# Shaping a minibinder against a YCII-related protein

The surface this binder covers is a stretch of β-strands, with neighbouring loop and helix residues, on a YCII-related domain-containing protein from Actinacidiphila bryophytorum. The binder is a helical miniprotein of 90 residues. Every structure here, and every verdict on whether binding rises, falls or holds, is computed rather than measured.

Target sequence: MYLVHVHLRHREGALLPIQAPSWIVDAARQADSVEHVVVHRPASATPVLGVYLLADRLEDAEQRAADLCRHVLYARPELSGWGVTDAQVPLLRFGLDG

Starting binder: SRRRRRRRRRIRLMKRMMRRQYERLRELSSDEEEEEEVARYYRAMMRIANAAEESEDFDDDEAYDAVIEPLFGFLDAMHEMLFDLEEALQ

Predicted structure:
Amino acid sequence: MYLVHVHLRHREGALLPIQAPSWIVDAARQADSVEHVVVHRPASATPVLGVYLLADRLEDAEQRAADLCRHVLYARPELSGWGVTDAQVPLLRFGLDG
Amino acid sequence: SRRRRRRRRRIRLMKRMMRRQYERLRELSSDEEEEEEVARYYRAMMRIANAAEESEDFDDDEAYDAVIEPLFGFLDAMHEMLFDLEEALQ
Repeated sequence: MYLVHVHLRHREGALLPIQAPSWIVDAARQADSVEHVVVHRPASATPVLGVYLLADRLEDAEQRAADLCRHVLYARPELSGWGVTDAQVPLLRFGLDG
Repeated sequence: SRRRRRRRRRIRLMKRMMRRQYERLRELSSDEEEEEEVARYYRAMMRIANAAEESEDFDDDEAYDAVIEPLFGFLDAMHEMLFDLEEALQ
């Protein structure tokens, strides 16, 4: 299991809509490999999604978390202008996968 | 089983994450009462994680989820506090 921090940013520096955290969590939970999703700093211009997912490799975890978040953002007109700027397993990953 | 072994490793990973986040929060916080409350929460969650690591029930999804969800709740709370504290210290 990996924790991936997916960094989001709006083209024009807007804040996330108040409903966006629940939309993102609901969509992400539909993916079978996702254990947990949380939205950090929802009231800022640089929110971060904490995505906990099952993957065999770090690069796969990062790619799948980024792809998931892009699909969630692209599926909703209310999230127009939002994009993924980075997706990385944070330094806290010293506990490593099996 | 492979699933049980993998899930036990996940618990070890979560324990390391929890410890690191808790220690980071303590470095940034100076509120004694809040720090004590967080310390109690941390110790309770570590107790759950330690007991789960020795558990044989990790092939059962409901038993596993009942352990994992509180641990994620702790990690989520610590991440929120860390983000807030780091912003305040800039």

## Design 1

Would one expect R16→N + R20→L to bind less well than the starting binder?

No, one would expect better binding. The start has no reliable placement on the target, whereas this design settles into one. Neither new side chain in binder helix 1 touches the target steadily, so direct contacts do not explain the gain. Thinning a dense run of positive charge may help. Both changes are kept.

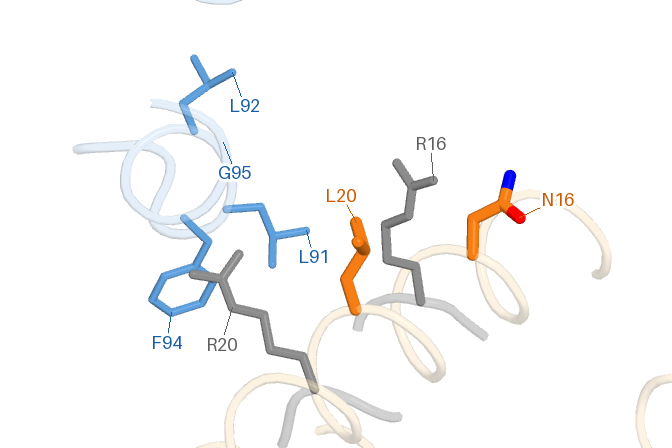
R16→N + R20→L near target L91, L92, F94 and G95, with old side chains gray, new ones orange and target residues blue. In every panel, a dashed line is a polar contact in that particular model; the text follows the consensus of the predictions, so the two can differ.

## Design 2

Which way does predicted affinity move with R10→H + D76→T?

Sharply downward. In the best design so far, binder R10 forms a salt bridge with target E35, while D76 on helix 3 hydrogen-bonds to target H36 and rests against V38. The variant finds no dependable binding position. Losing either charged partner could be responsible, and both changes are dropped.

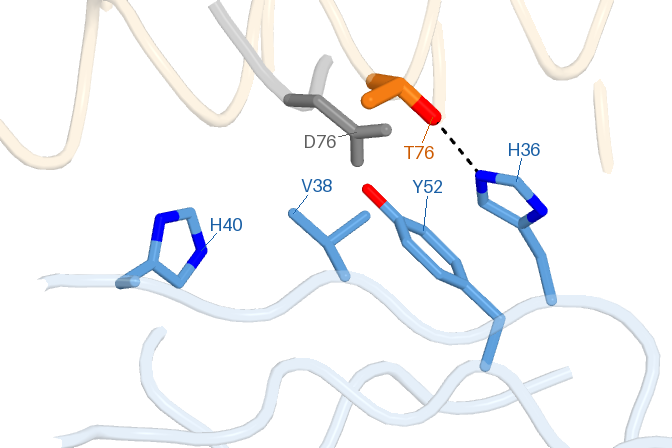
D76→T with target H36, V38, H40 and Y52.

## Design 3

Is F83→L predicted to strengthen binding?

No, predicted binding gets weaker. Leucine on helix 3 meets the same target residues as phenylalanine: H5, H40 and V48. Target R41 even gains a backbone hydrogen bond from it and a salt bridge with binder D84. The contacts alone do not explain the loss, though a flat ring may fit the histidines better. F83 stays.

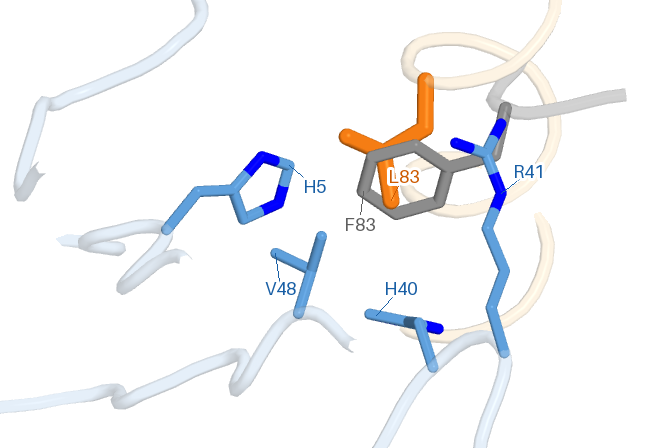
F83→L with target H5, H40, R41 and V48.

## Design 4

Which word fits the modelled binding of R10→K + F72→M: stronger or weaker?

Much weaker, with no convincing complex in the model. Lysine keeps the charge that pairs with target E35 but lacks arginine's forked tip. Methionine replaces a helix 3 ring that lies against target M1, H36 and Y52. Shape may matter at either site, and neither change is kept.

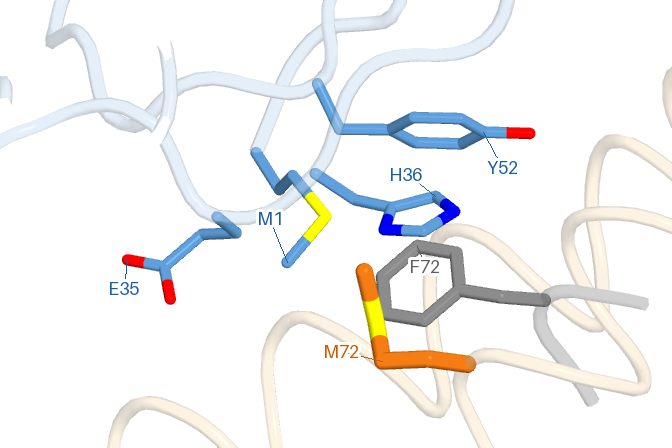
F72→M with target M1, E35, H36 and Y52.

## Design 5

Before Q21→I goes on the order sheet, is it expected to hurt binding?

No, it is predicted to help greatly, and it is kept. This helix 1 position only grazes the target, at L91 and F94 before and Y52 and L91 after. The binder shifts, however: its R10 hydrogen-bonds to the backbone of target E35, its L13 reaches target L54, and its M17 meets target M1. Helix 3 gives up some packing. The nonpolar isoleucine probably acts indirectly, by reseating helix 1.

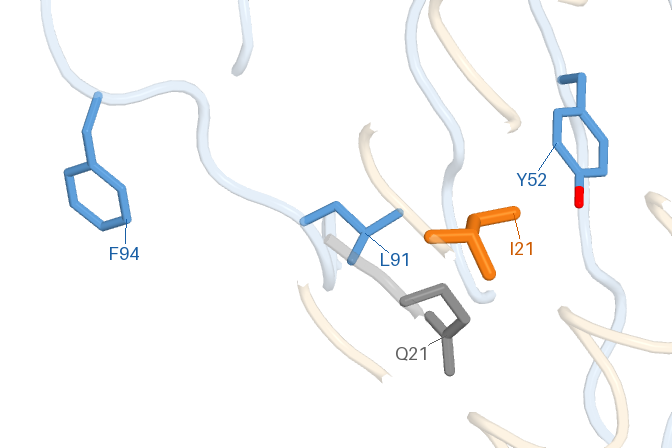
Q21→I with target Y52, L91 and F94.

## Design 6

Is R9→Q + M17→G expected to bind more poorly than the best design so far?

Yes, far weaker binding is predicted, and the binder's placement becomes uncertain. Binder R9 only skims target E35 and L54, but M17 nestles against target M1, Y2, L3 and Y52. Glycine removes that packing and tends to loosen helices, making it the likelier cause, though it is not tested alone. Both changes are discarded.

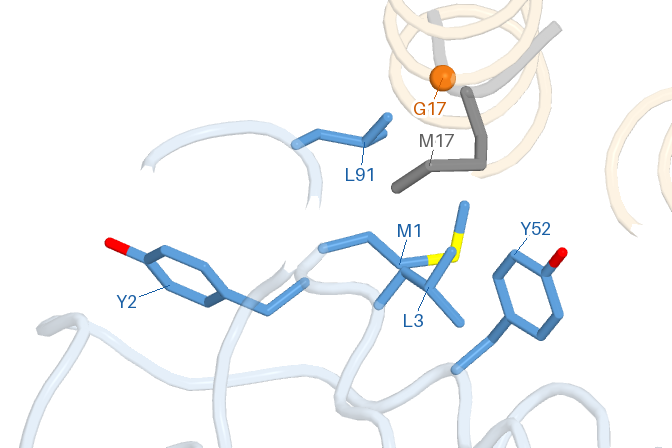
M17→G with target M1, Y2, L3, Y52 and L91.

## Design 7

In which direction does computed affinity go with L82→I + E87→W?

Downward. On helix 3, L82 brushes target L91 and E87 forms a salt bridge with target R41; neither replacement holds a contact. The binder also moves, taking its L13 away from target M1 and L54. The lost charge pair and the movement may both contribute. Neither change is kept.

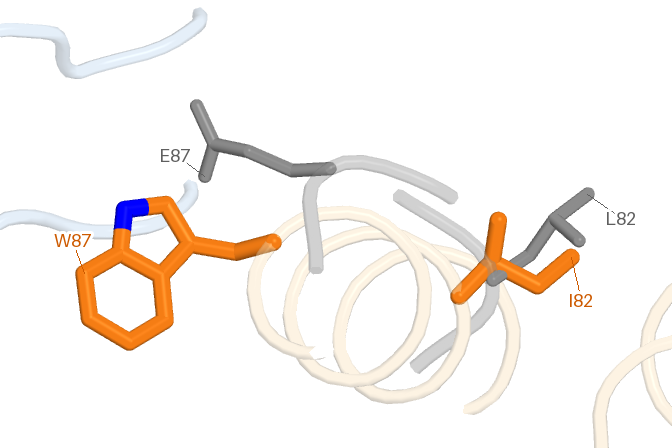
L82→I + E87→W, with the old binder overlaid on the new pose and no target residue near enough to draw.

## Design 8

Does R9→Y + L20→W strengthen binding in the model?

No, modelled binding gets much weaker. Tyrosine loses R9's faint contact with target E35 and L54. Binder position 20 switches from target R93 to L91 as the binder repositions. These large rings may disturb how helix 1 sits, and both are set aside.

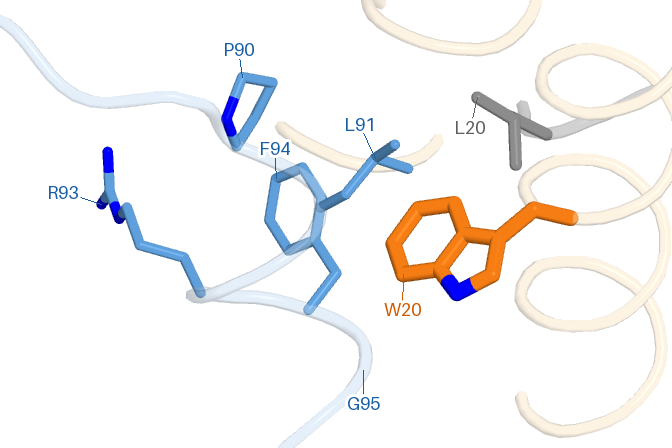
L20→W with target P90, L91, R93, F94 and G95.

## Design 9

Stronger or weaker: what is the prediction for L75→V + D76→N?

Far weaker, with no trustworthy complex predicted. Binder L75 normally leans on target Y52, and D76 hydrogen-bonds to target H36. Valine is shorter and less suited to a helix, while asparagine keeps aspartate's size without its charge. Either could unsettle helix 3, and neither is carried forward.

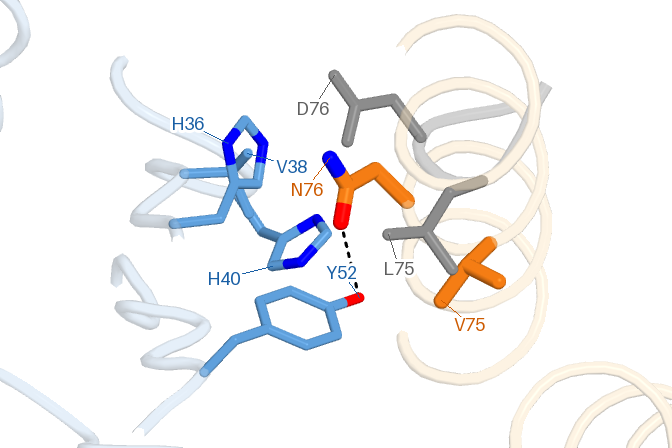
L75→V + D76→N with target H36, V38, H40 and Y52.

## Design 10

Before ordering I21→Q + R40→E, should one expect it to hurt binding?

Yes, predicted binding suffers badly. Binder position 40, on helix 2, has no lasting target contact in either form, and Q21 only grazes target L3. Binder L13 leaves target M1 and L54, and R10 loses its bond to the target E35 backbone. This looks like design 5 in reverse, although the charge swap may contribute. I21 and R40 stay.

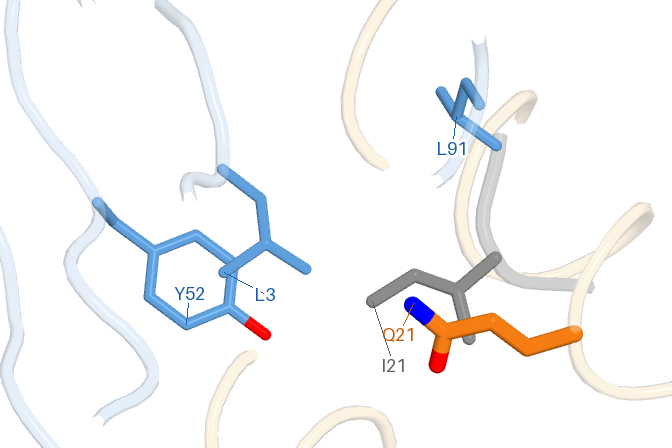
I21→Q with target L3, Y52 and L91.

## Design 11

Would one expect L13→T + D76→A to bind less well than the best design so far?

Yes, much weaker binding is expected, and no clear binding position emerges. Threonine is a small, polar substitute for a leucine covering target M1 and L54, and alanine cannot hydrogen-bond to target H36. With both contacting helices altered, the blame cannot be divided. Both changes are dropped.

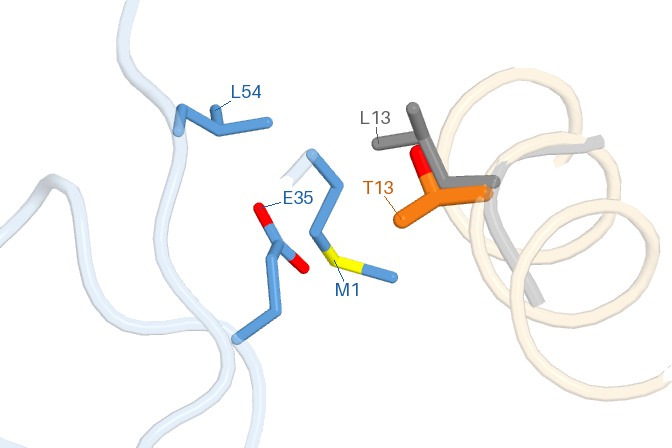
L13→T, overlaid on the earlier design's pose, with target M1, E35 and L54.

## Design 12

Where does predicted affinity move with F83→H?

Steeply downward. Binder F83 lies against target H40, R41 and V48, and this change alone leaves the binder without a reliable placement. Since leucine also does worse here, the site seems to favor a side chain that is both aromatic and nonpolar. F83 stays.

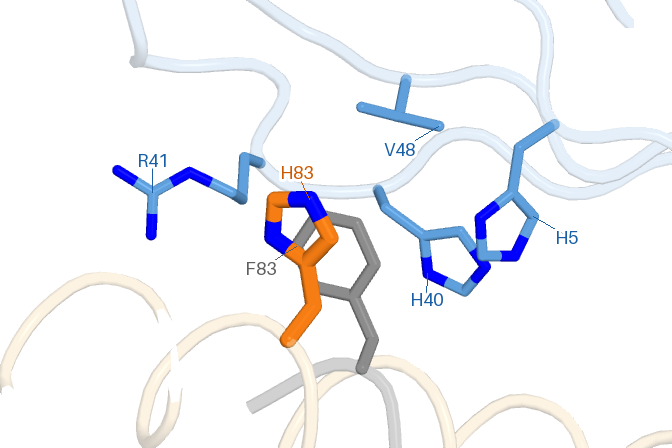
F83→H with target H5, H40, R41 and V48.

## Design 13

Does M14→I + H79→F strengthen predicted binding?

Yes, it does, and both changes are kept. On helix 1, I14 sits against target M1, which M14 hardly reaches. On helix 3, H79 hydrogen-bonds to target H5, H40 and Y52, whereas F79 packs among target L3, H5, P90 and L91. The binder shifts, bringing its M17 and L20 onto target L91. Nonpolar packing apparently outweighs the lost hydrogen bonds, though neither change can be credited alone.

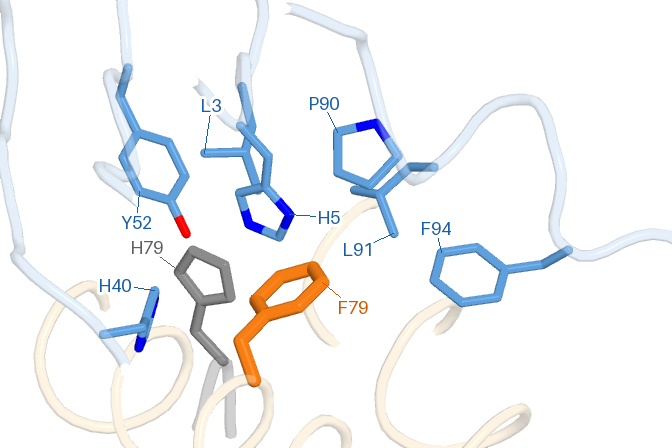
H79→F with target L3, H5, H40, Y52, P90, L91 and F94.

## Design 14

Which word suits the computed binding of D76→W + E80→S: stronger or weaker?

Weaker by far, with no credible complex computed. Binder D76 and E80 hydrogen-bond to target H36 and H40, respectively. Tryptophan may crowd the strands, and serine is probably too short to reach. Neither is kept.

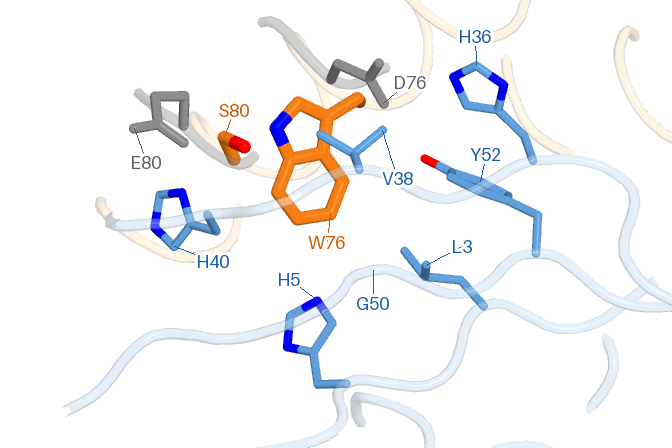
D76→W + E80→S with target residues including H36, V38, H40 and Y52.

## Design 15

Before L20→A + E80→A is ordered, does the model say it hurts?

No, it is predicted to be essentially neutral. Binder A20 loses touch with target L91, as do M17 and F79, and A80 cannot hydrogen-bond to target H40. These contacts appear dispensable, which points toward D76→W as the main trouble in design 14. The best design so far is unchanged.

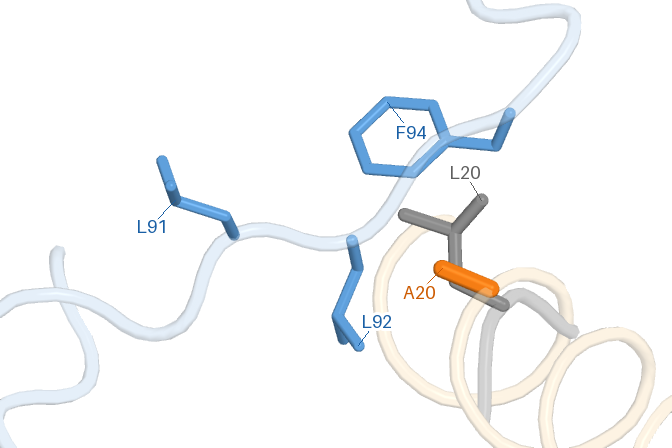
L20→A with target L91, L92 and F94.

## Design 16

Is F79→M expected to bind less well than the best design so far?

Yes, weaker binding is predicted. Methionine keeps contact with target L3 but loses H5, P90 and L91, and helix 1 contacts rearrange. A broad, rigid ring seems to span this patch better than a flexible chain. F79 stays.

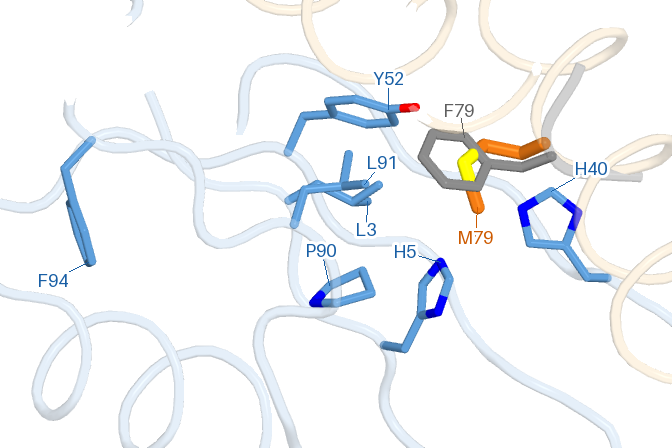
F79→M with target L3, H5, H40, Y52, P90, L91 and F94.

## What does this target want from a binder?

The overall best is design 13, carrying M14→I + R16→N + R20→L + Q21→I + H79→F. It is predicted to bind far better than the start, with a confidently modelled interface.

Final binder: SRRRRRRRRRIRLIKNMMRLIYERLRELSSDEEEEEEVARYYRAMMRIANAAEESEDFDDDEAYDAVIEPLFGFLDAMFEMLFDLEEALQ

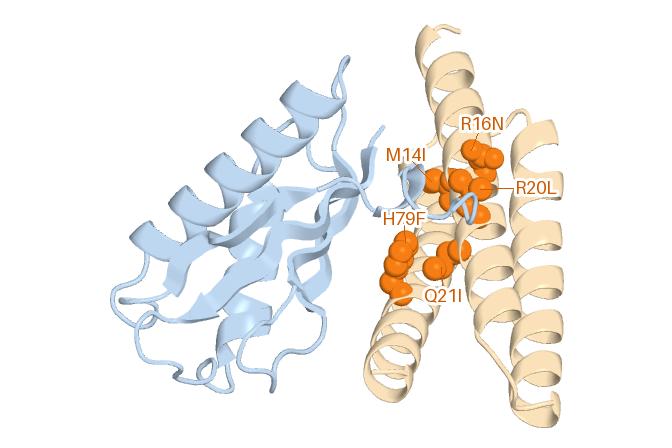
The whole final complex, with the target pale blue, the binder pale orange and side chains that differ from the start as orange spheres.

The predictions favor two helices presenting a largely nonpolar face. Helix 3 supplies F72 against target M1, H36 and Y52, L75 against Y52, F79 between target L3, H5, P90 and L91, and F83 against target H5, H40, R41 and V48. Single changes support phenylalanine at 79 and 83 most directly. On helix 1, the hydrophobic L13, I14 and M17 gather around target M1, while isoleucine at 21 is predicted to help greatly despite little direct contact.

The predictions also favor keeping binder R10 beside target E35 and binder D76 beside target H36. Every design replacing either fares far worse, although each carries a second change. Binder L20 and E80 look more forgiving, since they tolerate alanine together.

The predictions argue against leucine or histidine at binder position 83, methionine at 79 and glutamine at 21. On the weaker evidence of paired changes, they also discourage glycine at 17, smaller side chains at 13, 72 and 75, and tryptophan at 20, 76 or 87.